Interviewer: A tyrosine stands out in the long loop that ends our target, a DUF2442 domain-containing protein from Butyribacter.

The target sequence is MFYHVKTVTPKDNFILSVLFTDGVKTEYDIKPLFDKWEVFNDLKTIPGLYQQVKVDAGGFGISWNDNIDLASEELRLNGVICTDNNILKITAAKVVGNYILLLTFSSGEKRIFDATQLTGPAYEPLKDINIFENFKLSHGVITWMDEEIDCAPEYMYKNSYEYTELNISKQKV

The starting minibinder is QKGRAKPVELNGVMVIRGPSDMDDKQFAKIAAYVAANDLGFDSATAKKLDDNTYEFTLEDEDGETATFEATRKPEQ

Modelled complex:
């Protein structure tokens, strides 16, 4: 999958806040790169340089100058997915079919989760569709049976499908 | 009581991305359920157009219909 950067914000302590065009945010720590790539040390030593970061044309990366840049893939795959609260949460959930949830995450994304992949003894009660459909959101986590069963939002995110939302518009009569 | 359904046009094509190996039955089921629930329709039927593309016909409780295409793509 190819990722496009929408915005980048240089935060204190050399942490980048990166927003992608699909609505995902990551926080990326530059400090490990200071020992890996000598040119990155210029961000520490040249006044104002760190703050001058800009998104490259097409969103394929970010650059501070001609010598110092990071690819969008690096920022996405090696950053930490976050929200304004730094914790990935589920903010809304709806059963859209047998064992299929449409989830809205605190990142702003909607994704499709097929709960039939929840296997093993702990999830056995969910084979009863009535138990599955009687889920609750508790502090950003999907739970069942008064929180006796839950599933981590990070697991649901990693094991879900993204989709392009459709819009309905009516043609003329 | 209810007039004949008027044509409804959906903007765009639904694209579902995820782990490869989603089979045709699972893909069609997921695409239909998401479209029906996200767009407020009650049911959907599917017609396969090619290996990765289905045409869906949606129907609400009033008998209004709409069609859309859904395309299956692997994660990159």
């Amino acid at each position: 999958m190819f990722y496009h950067v929408k915005t980048v914000t240089p935060k204190d302590n050399f942490i980048l806040s990166v927003l992608f065009t699909d609505g995902v945010k990551t926080e990326y720590d530059i400090k490990p790169l200071f020992d890996k790539w000598e040119v990155f040390n210029d961000l520490k030593t040249i006044p104002g340089l760190y703050q001058q970061v800009k998104v490259d044309a097409g969103g394929f990366g970010i650059s501070w100058n001609d010598n110092i840049d990071l690819a969008s893939e690096e920022l996405r795959l090696n950053g930490v997915i976050c929200t304004d609260n730094n914790i990935l949460k589920i903010t809304a959930a709806k059963v859209v079919g047998n064992y299929i949830l449409l989830l809205t995450f605190s990142s702003g994304e909607k994704r499709i989760f097929d709960a039939t992949q929840l296997t093993g003894p702990a999830y056995e009660p969910l084979k009863d569709i009535n138990i599955f459909e009687n889920f609750k959101l508790s502090h950003g986590v999907i739970t069942w049976m008064d929180e006796e069963i839950d599933c981590a939002p990070e697991y649901m995110y990693k094991n879900s499908y993204e989709y392009t939302e459709l819009n309905i518009s009516k043609q003329k009569v | 009581q209810k007039g004949r359904a008027k044509p409804v046009e959906l903007n765009g094509v639904m694209v579902i991305r995820g782990p490869s190996d989603m089979d045709d039955k699972q893909f069609a089921k997921i695409a239909a359920y998401v479209a029906a629930n996200d767009l407020g329709f009650d049911s959907a039927t599917a017609k396969k157009l090619d290996d990765n593309t289905y045409e869906f016909t949606l129907e609400d409780e009033d008998g209004e219909t709409a069609t859309f295409e859904a395309t299956r793509k692997p994660e990159q």

How are swaps judged?

Designer: Nothing is measured in a lab: the structures are computed, and each effect is judged from a model's assessment of the interface. Swaps are always in the binder and are compared with the working design, the best so far. The start has no reliable placement on the target.

Interviewer: Is Glu9Ile+Pro19Phe+Leu39Met+Phe68Ala likely to harm binding?

Designer: Yes, the prediction is worse, so the start stays. These swaps touch loops, the first helix and the fourth strand, but neither version docks convincingly, so contacts can't explain the loss.

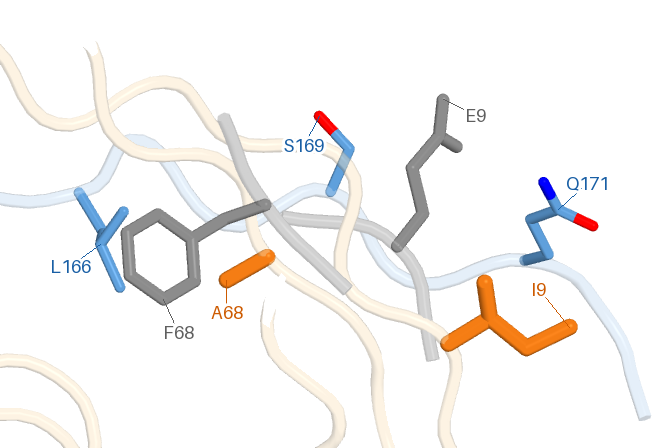
Glu9Ile and Phe68Ala near target Leu166, Ser169 and Gln171, with old side chains gray, new ones orange and target residues blue. Only one of the repeated predictions is pictured each time, with dashes for its possible hydrogen bonds; the description keeps to bonds found in a majority of the models.

Interviewer: Could Ile16Lys+Met22Asn+Glu75Lys weaken the interaction?

Designer: Yes, it likely weakens it, and we keep the start. Hydrophobic side chains in the first strand and a loop turn polar, and a loop charge reverses. Again, there is no trustworthy pose to interpret.

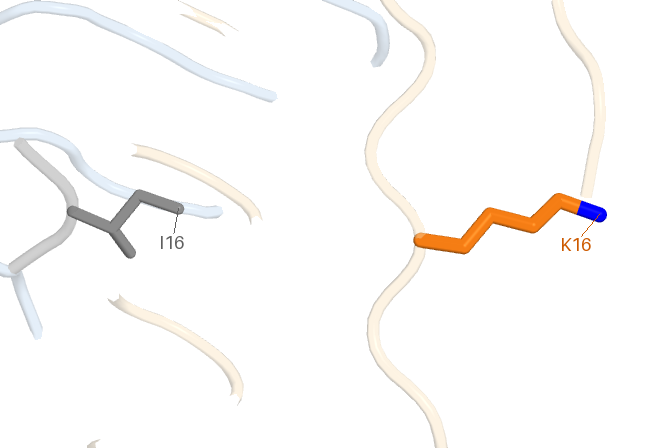
Ile16Lys, superposed, with no target residue close enough to draw.

Interviewer: Is Glu9Leu+Asn11Ala+Lys29Glu deleterious?

Designer: No, it is predicted to be highly advantageous and becomes the working design. The binder now settles into place. Its loop residue Ala11 rests against target Ile168, and its helix residue Glu29 hydrogen-bonds to target Asn98, while Leu9 makes no consistent contact. A small nonpolar group plausibly suits that isoleucine, but the three swaps share the credit.

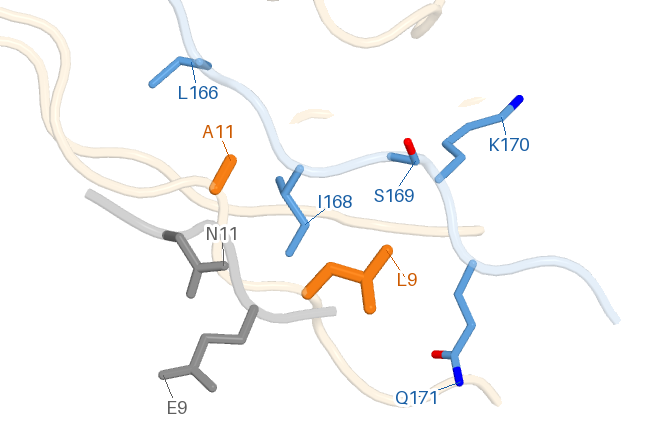
Asn11Ala and Glu9Leu, superposed, near target Leu166, Ile168 and Lys170.

Interviewer: Would Arg4Asn+Glu29Asp+Phe41Tyr+Glu64Leu be a gain or a loss?

Designer: A predicted loss, so it is dropped. Asp29 loses the hydrogen bond to target Asn98, perhaps because it is shorter, and loop position 41 stops packing on target Lys170. Positions 4 and 64 contribute little contact either way. Elsewhere, binder Val13 loses its backbone bond to target Thr164, and binder Tyr33 leaves Asn98.

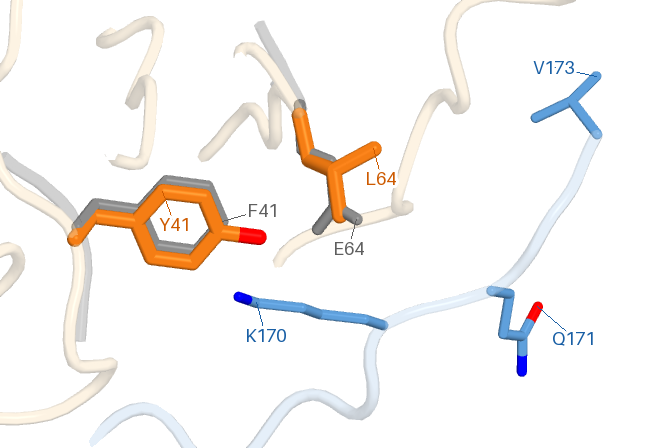
Phe41Tyr and Glu64Leu near target Lys170, Gln171 and Val173.

Interviewer: Is Lys6Tyr+Tyr33Phe+Asp60Glu+Glu64Pro likely to be harmful?

Designer: Yes, the prediction is much worse, and we discard it. The binder no longer docks reliably. In the working design, its helix residue Tyr33 lies on target Val96, Gly97 and Asn98, and its Asp60 forms a salt bridge with target Lys170. Proline might also disrupt the fourth strand, but the causes can't be separated.

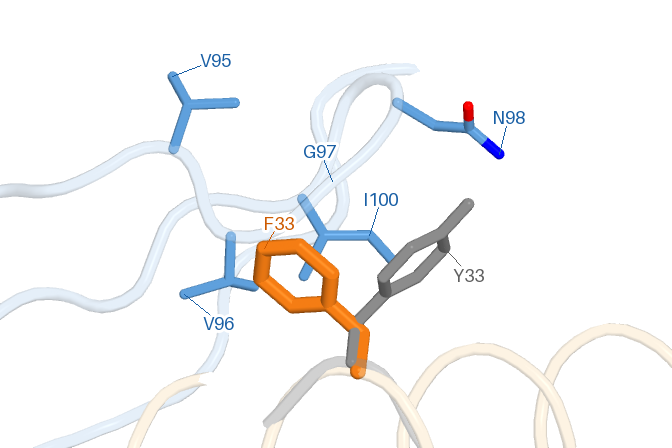
Tyr33Phe, laid onto the earlier pose, near target Val96, Gly97, Asn98 and Ile100.

Interviewer: Could Val15Ile+Glu75Lys weaken the interaction?

Designer: Yes, it likely weakens it greatly, so the working design stands. The swapped sites don't explain why: strand position 15 keeps its backbone bonding to target Thr164, and position 75 has no stable contact before or after. Despite new contacts elsewhere, the binder's helix loosens, with Glu29 and Tyr33 leaving target Asn98, and Asn37 leaving target Val96.

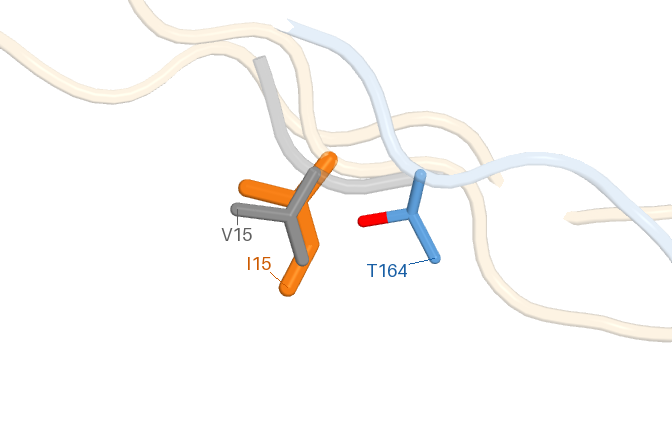
Val15Ile beside target Thr164.

Interviewer: Is Arg17Ile+Ser20Trp+Phe41Ser+Glu64Tyr deleterious?

Designer: Yes, severely so in the model, and it is set aside. No dependable pose remains. Binder Arg17 normally pairs with target Glu162 through both its backbone and a salt bridge, and isoleucine can't supply that charge. The swaps also remove Ser20's hydrogen bond to target Tyr161 and Phe41's ring from target Lys170. Any of these could matter.

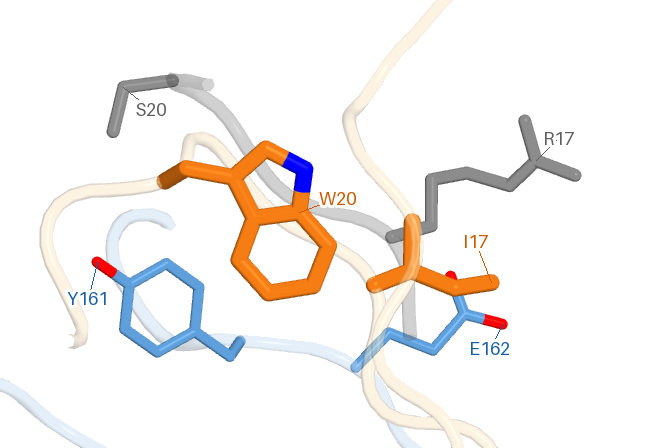
Arg17Ile and Ser20Trp near target Tyr161 and Glu162.

Interviewer: Would Asn37Lys+Leu39Gly+Phe68Tyr be a gain or a loss?

Designer: A large predicted loss, with no convincing pose, so we move on without it. Binder Asn37 hydrogen-bonds to target Lys94, which a lysine might repel. Binder Leu39 covers target Leu166 and Ile168, and Phe68 also meets Leu166. Glycine and an added hydroxyl may both suit that greasy patch poorly.

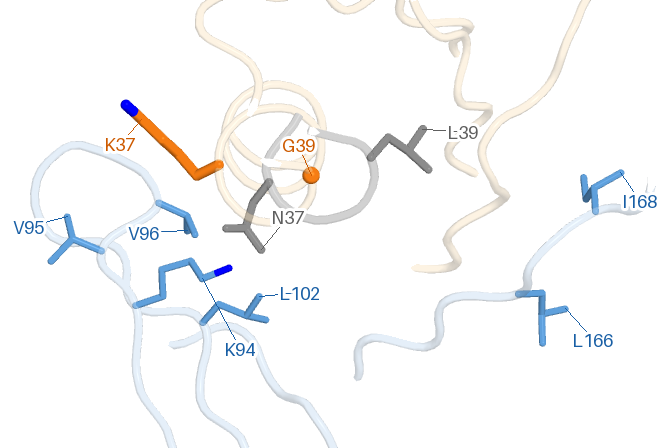
Asn37Lys and Leu39Gly near target Lys94, Val96, Leu166 and Ile168.

Interviewer: Is Gly18Val+Gln26Arg likely to be harmful?

Designer: No, likely beneficial, and both are carried forward. In the binder's first strand, Val18 packs against target Tyr161, which glycine only grazed. In the helix, Gln26's hydrogen bond to target Asp114 becomes a salt bridge, and the long arginine also lies on target Ile100 and bonds to Asn98's backbone. Binder Ile16 shifts from target Tyr161 to Ile112 and Tyr163, while Ser20 loses its bond to Tyr161. Either swap could drive the gain.

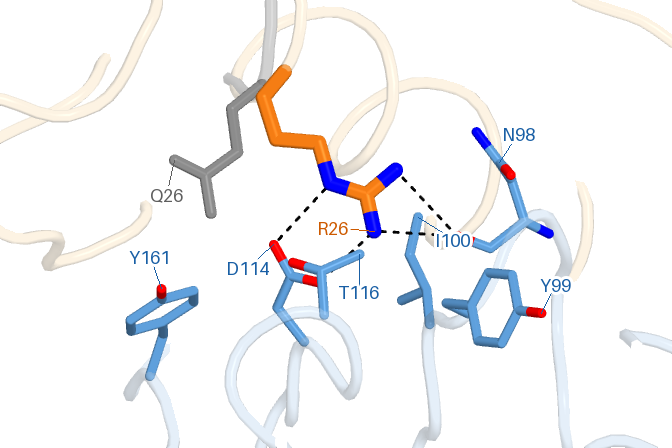
Gln26Arg near target Asn98, Ile100 and Asp114.

Interviewer: Could Leu9Glu+Glu64Asn weaken the interaction?

Designer: Unlikely; it is predicted to stay similar, so the working design is unchanged. Binder Leu9, by now against target Ile168, gives way to a glutamate that just brushes Val173. Position 64 loses a faint contact with target Lys170. Both positions seem peripheral.

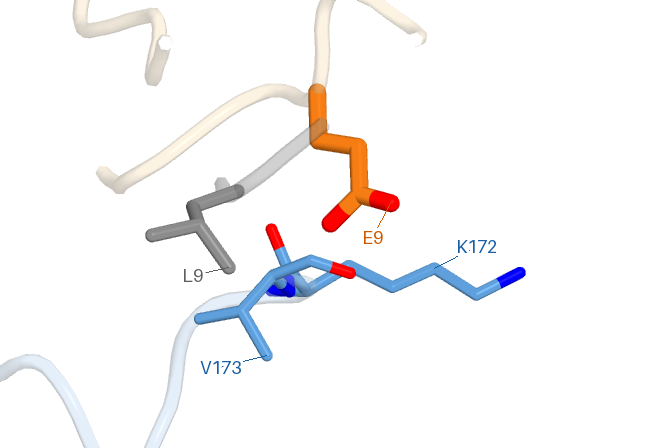
Leu9Glu, superposed, near target Lys172 and Val173.

Interviewer: Is Val18Leu+Pro19Met deleterious?

Designer: Yes, the model finds it strongly deleterious, and it isn't kept. Leu18 still meets target Tyr161, but Met19 hardly reaches the ring that proline packed against. Binder Val13 and Val15 also lose backbone bonds to target Thr164. Perhaps valine's preference for strands and proline's rigidity help keep this segment aligned.

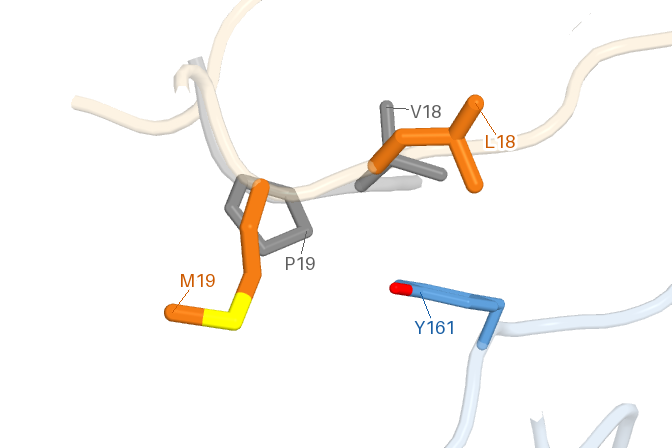
Pro19Met and Val18Leu beside target Tyr161.

Interviewer: Would Leu9Phe+Glu29Met+Asn37Tyr+Glu75Met be a gain or a loss?

Designer: A predicted gain, giving a new working design. Binder Tyr37 gives up asparagine's hydrogen bond to target Lys94 but spreads across Lys94, Val96 and now Leu102, a surface that should suit a ring. Met29 keeps the packing on target Asn98 without glutamate's hydrogen bond, while binder Arg26 gains a bond to that residue. Met75 packs on target Tyr161, and Phe9 trades target Ile168 for Val173. Broader nonpolar contact may explain the gain, though no swap is isolated.

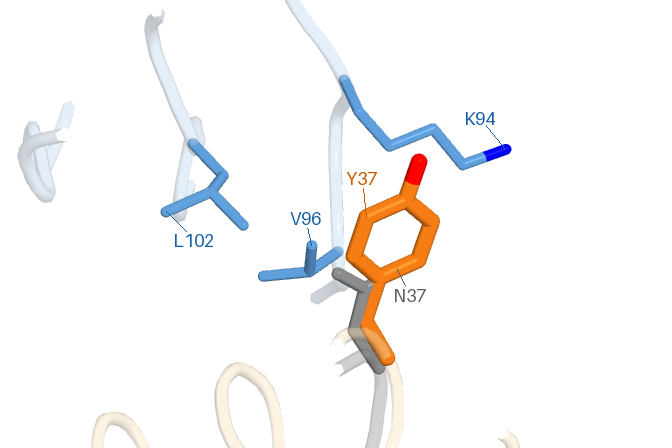
Asn37Tyr near target Lys94, Val96 and Leu102.

Interviewer: Is Phe9Val+Glu64Ile likely to be harmful?

Designer: No, likely neutral, so we stay with the working design. Val9 touches target Ile168 instead of Val173, and Ile64 loses the contact that glutamate now makes with target Lys172. Again, these binder positions appear tolerant.

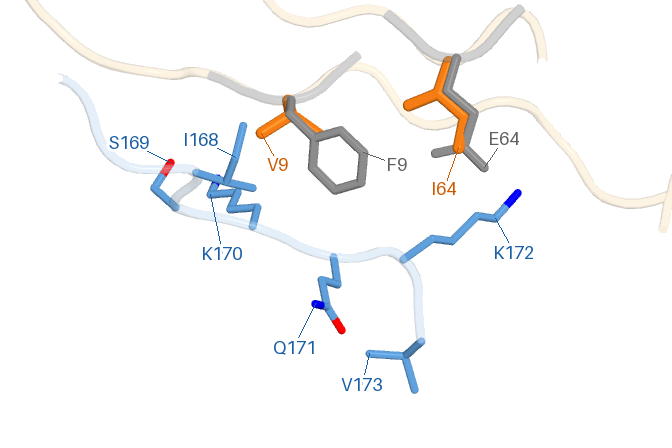
Phe9Val and Glu64Ile near target Ile168, Lys172 and Val173.

Interviewer: Could Tyr37Asn+Asp38Arg+Leu39Glu weaken the interaction?

Designer: Yes, it likely weakens it sharply, and it is left behind. Asn37 bonds to target Val96's backbone but no longer reaches Leu102. Binder Asp38 has a salt bridge to target Lys110 and a hydrogen bond to Tyr163, despite sitting near Glu165; arginine trades both for a salt bridge with Glu165. Glu39 abandons target Leu166 and Ile168 and brings its own negative charge near Glu165. The new bonds apparently can't make up for all this.

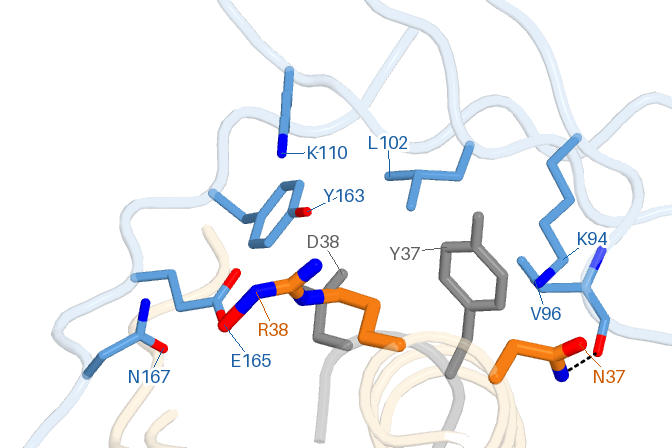
Asp38Arg and Tyr37Asn near target Leu102, Lys110, Tyr163 and Glu165.

Interviewer: Is Ala11Ile+Val18Ile+Leu39Lys deleterious?

Designer: Yes, the predicted loss is large, and the working design stays. Lys39 forms a salt bridge with target Glu165 but gives up Leu166 and Ile168. Binder Ala11, now against Leu166, becomes an isoleucine that only skims Ile168, while Ile18 still meets target Tyr161. Binder Met14 also leaves Leu166. Uncovering that leucine may be the cost, as it may have been with Glu39.

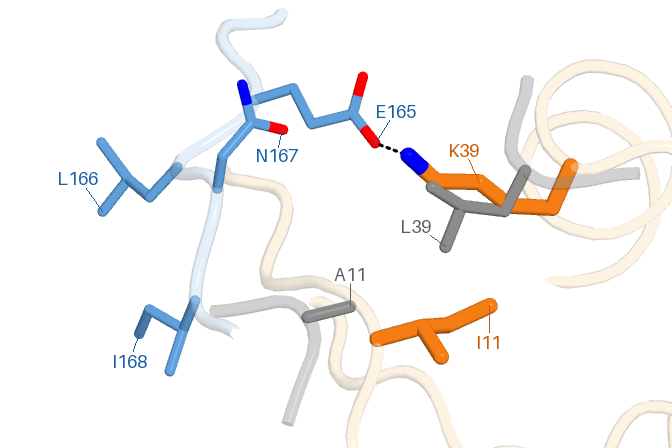
Leu39Lys and Ala11Ile near target Glu165, Leu166 and Ile168.

Interviewer: Which design comes out best overall?

Designer: The one from round twelve, carrying Glu9Phe+Asn11Ala+Gly18Val+Gln26Arg+Lys29Met+Asn37Tyr+Glu75Met. It is predicted to bind far better than the start, with a confidently modelled interface.

Its sequence is QKGRAKPVFLAGVMVIRVPSDMDDKRFAMIAAYVAAYDLGFDSATAKKLDDNTYEFTLEDEDGETATFEATRKPMQ

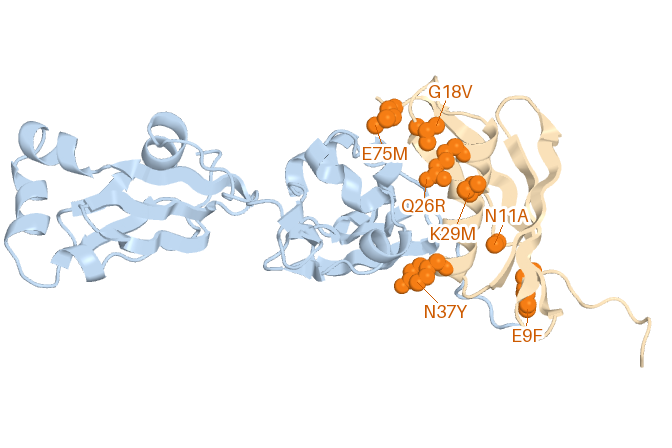
The final complex, with the target pale blue, the binder pale orange and side chains that differ from the start as orange spheres.

Interviewer: So what does this target want from a binder?

Designer: The predictions favor a strand and a helix working together. The binder's strand pairs backbones with target Thr164 and Glu162 through Val15 and Arg17, whose positive charge also meets Glu162. Target Tyr161, the tyrosine we began with, is surrounded by nonpolar Val18, Pro19, Met22 and Met75.

Along the binder's helix, they favor arginine at 26 for target Asp114, aspartate at 38 for Lys110 and Tyr163, and tyrosines at 33 and 37 over the surface around Val96. Hydrophobic Ile16, Ile30 and Val34 cover target Ile112, while small Ala11 joins Met14, Leu39 and Phe68 on target Leu166. Binder positions 9 and 64 look flexible.

The changes to avoid, bearing in mind that each came with other swaps, are charge or glycine at 39, positive charge at 37 or 38, removing Arg17 or Pro19, and enlarging Ala11, Val15 or Val18. Salt bridges to target Glu165 look like a poor trade when they cost the nonpolar cover on Leu166.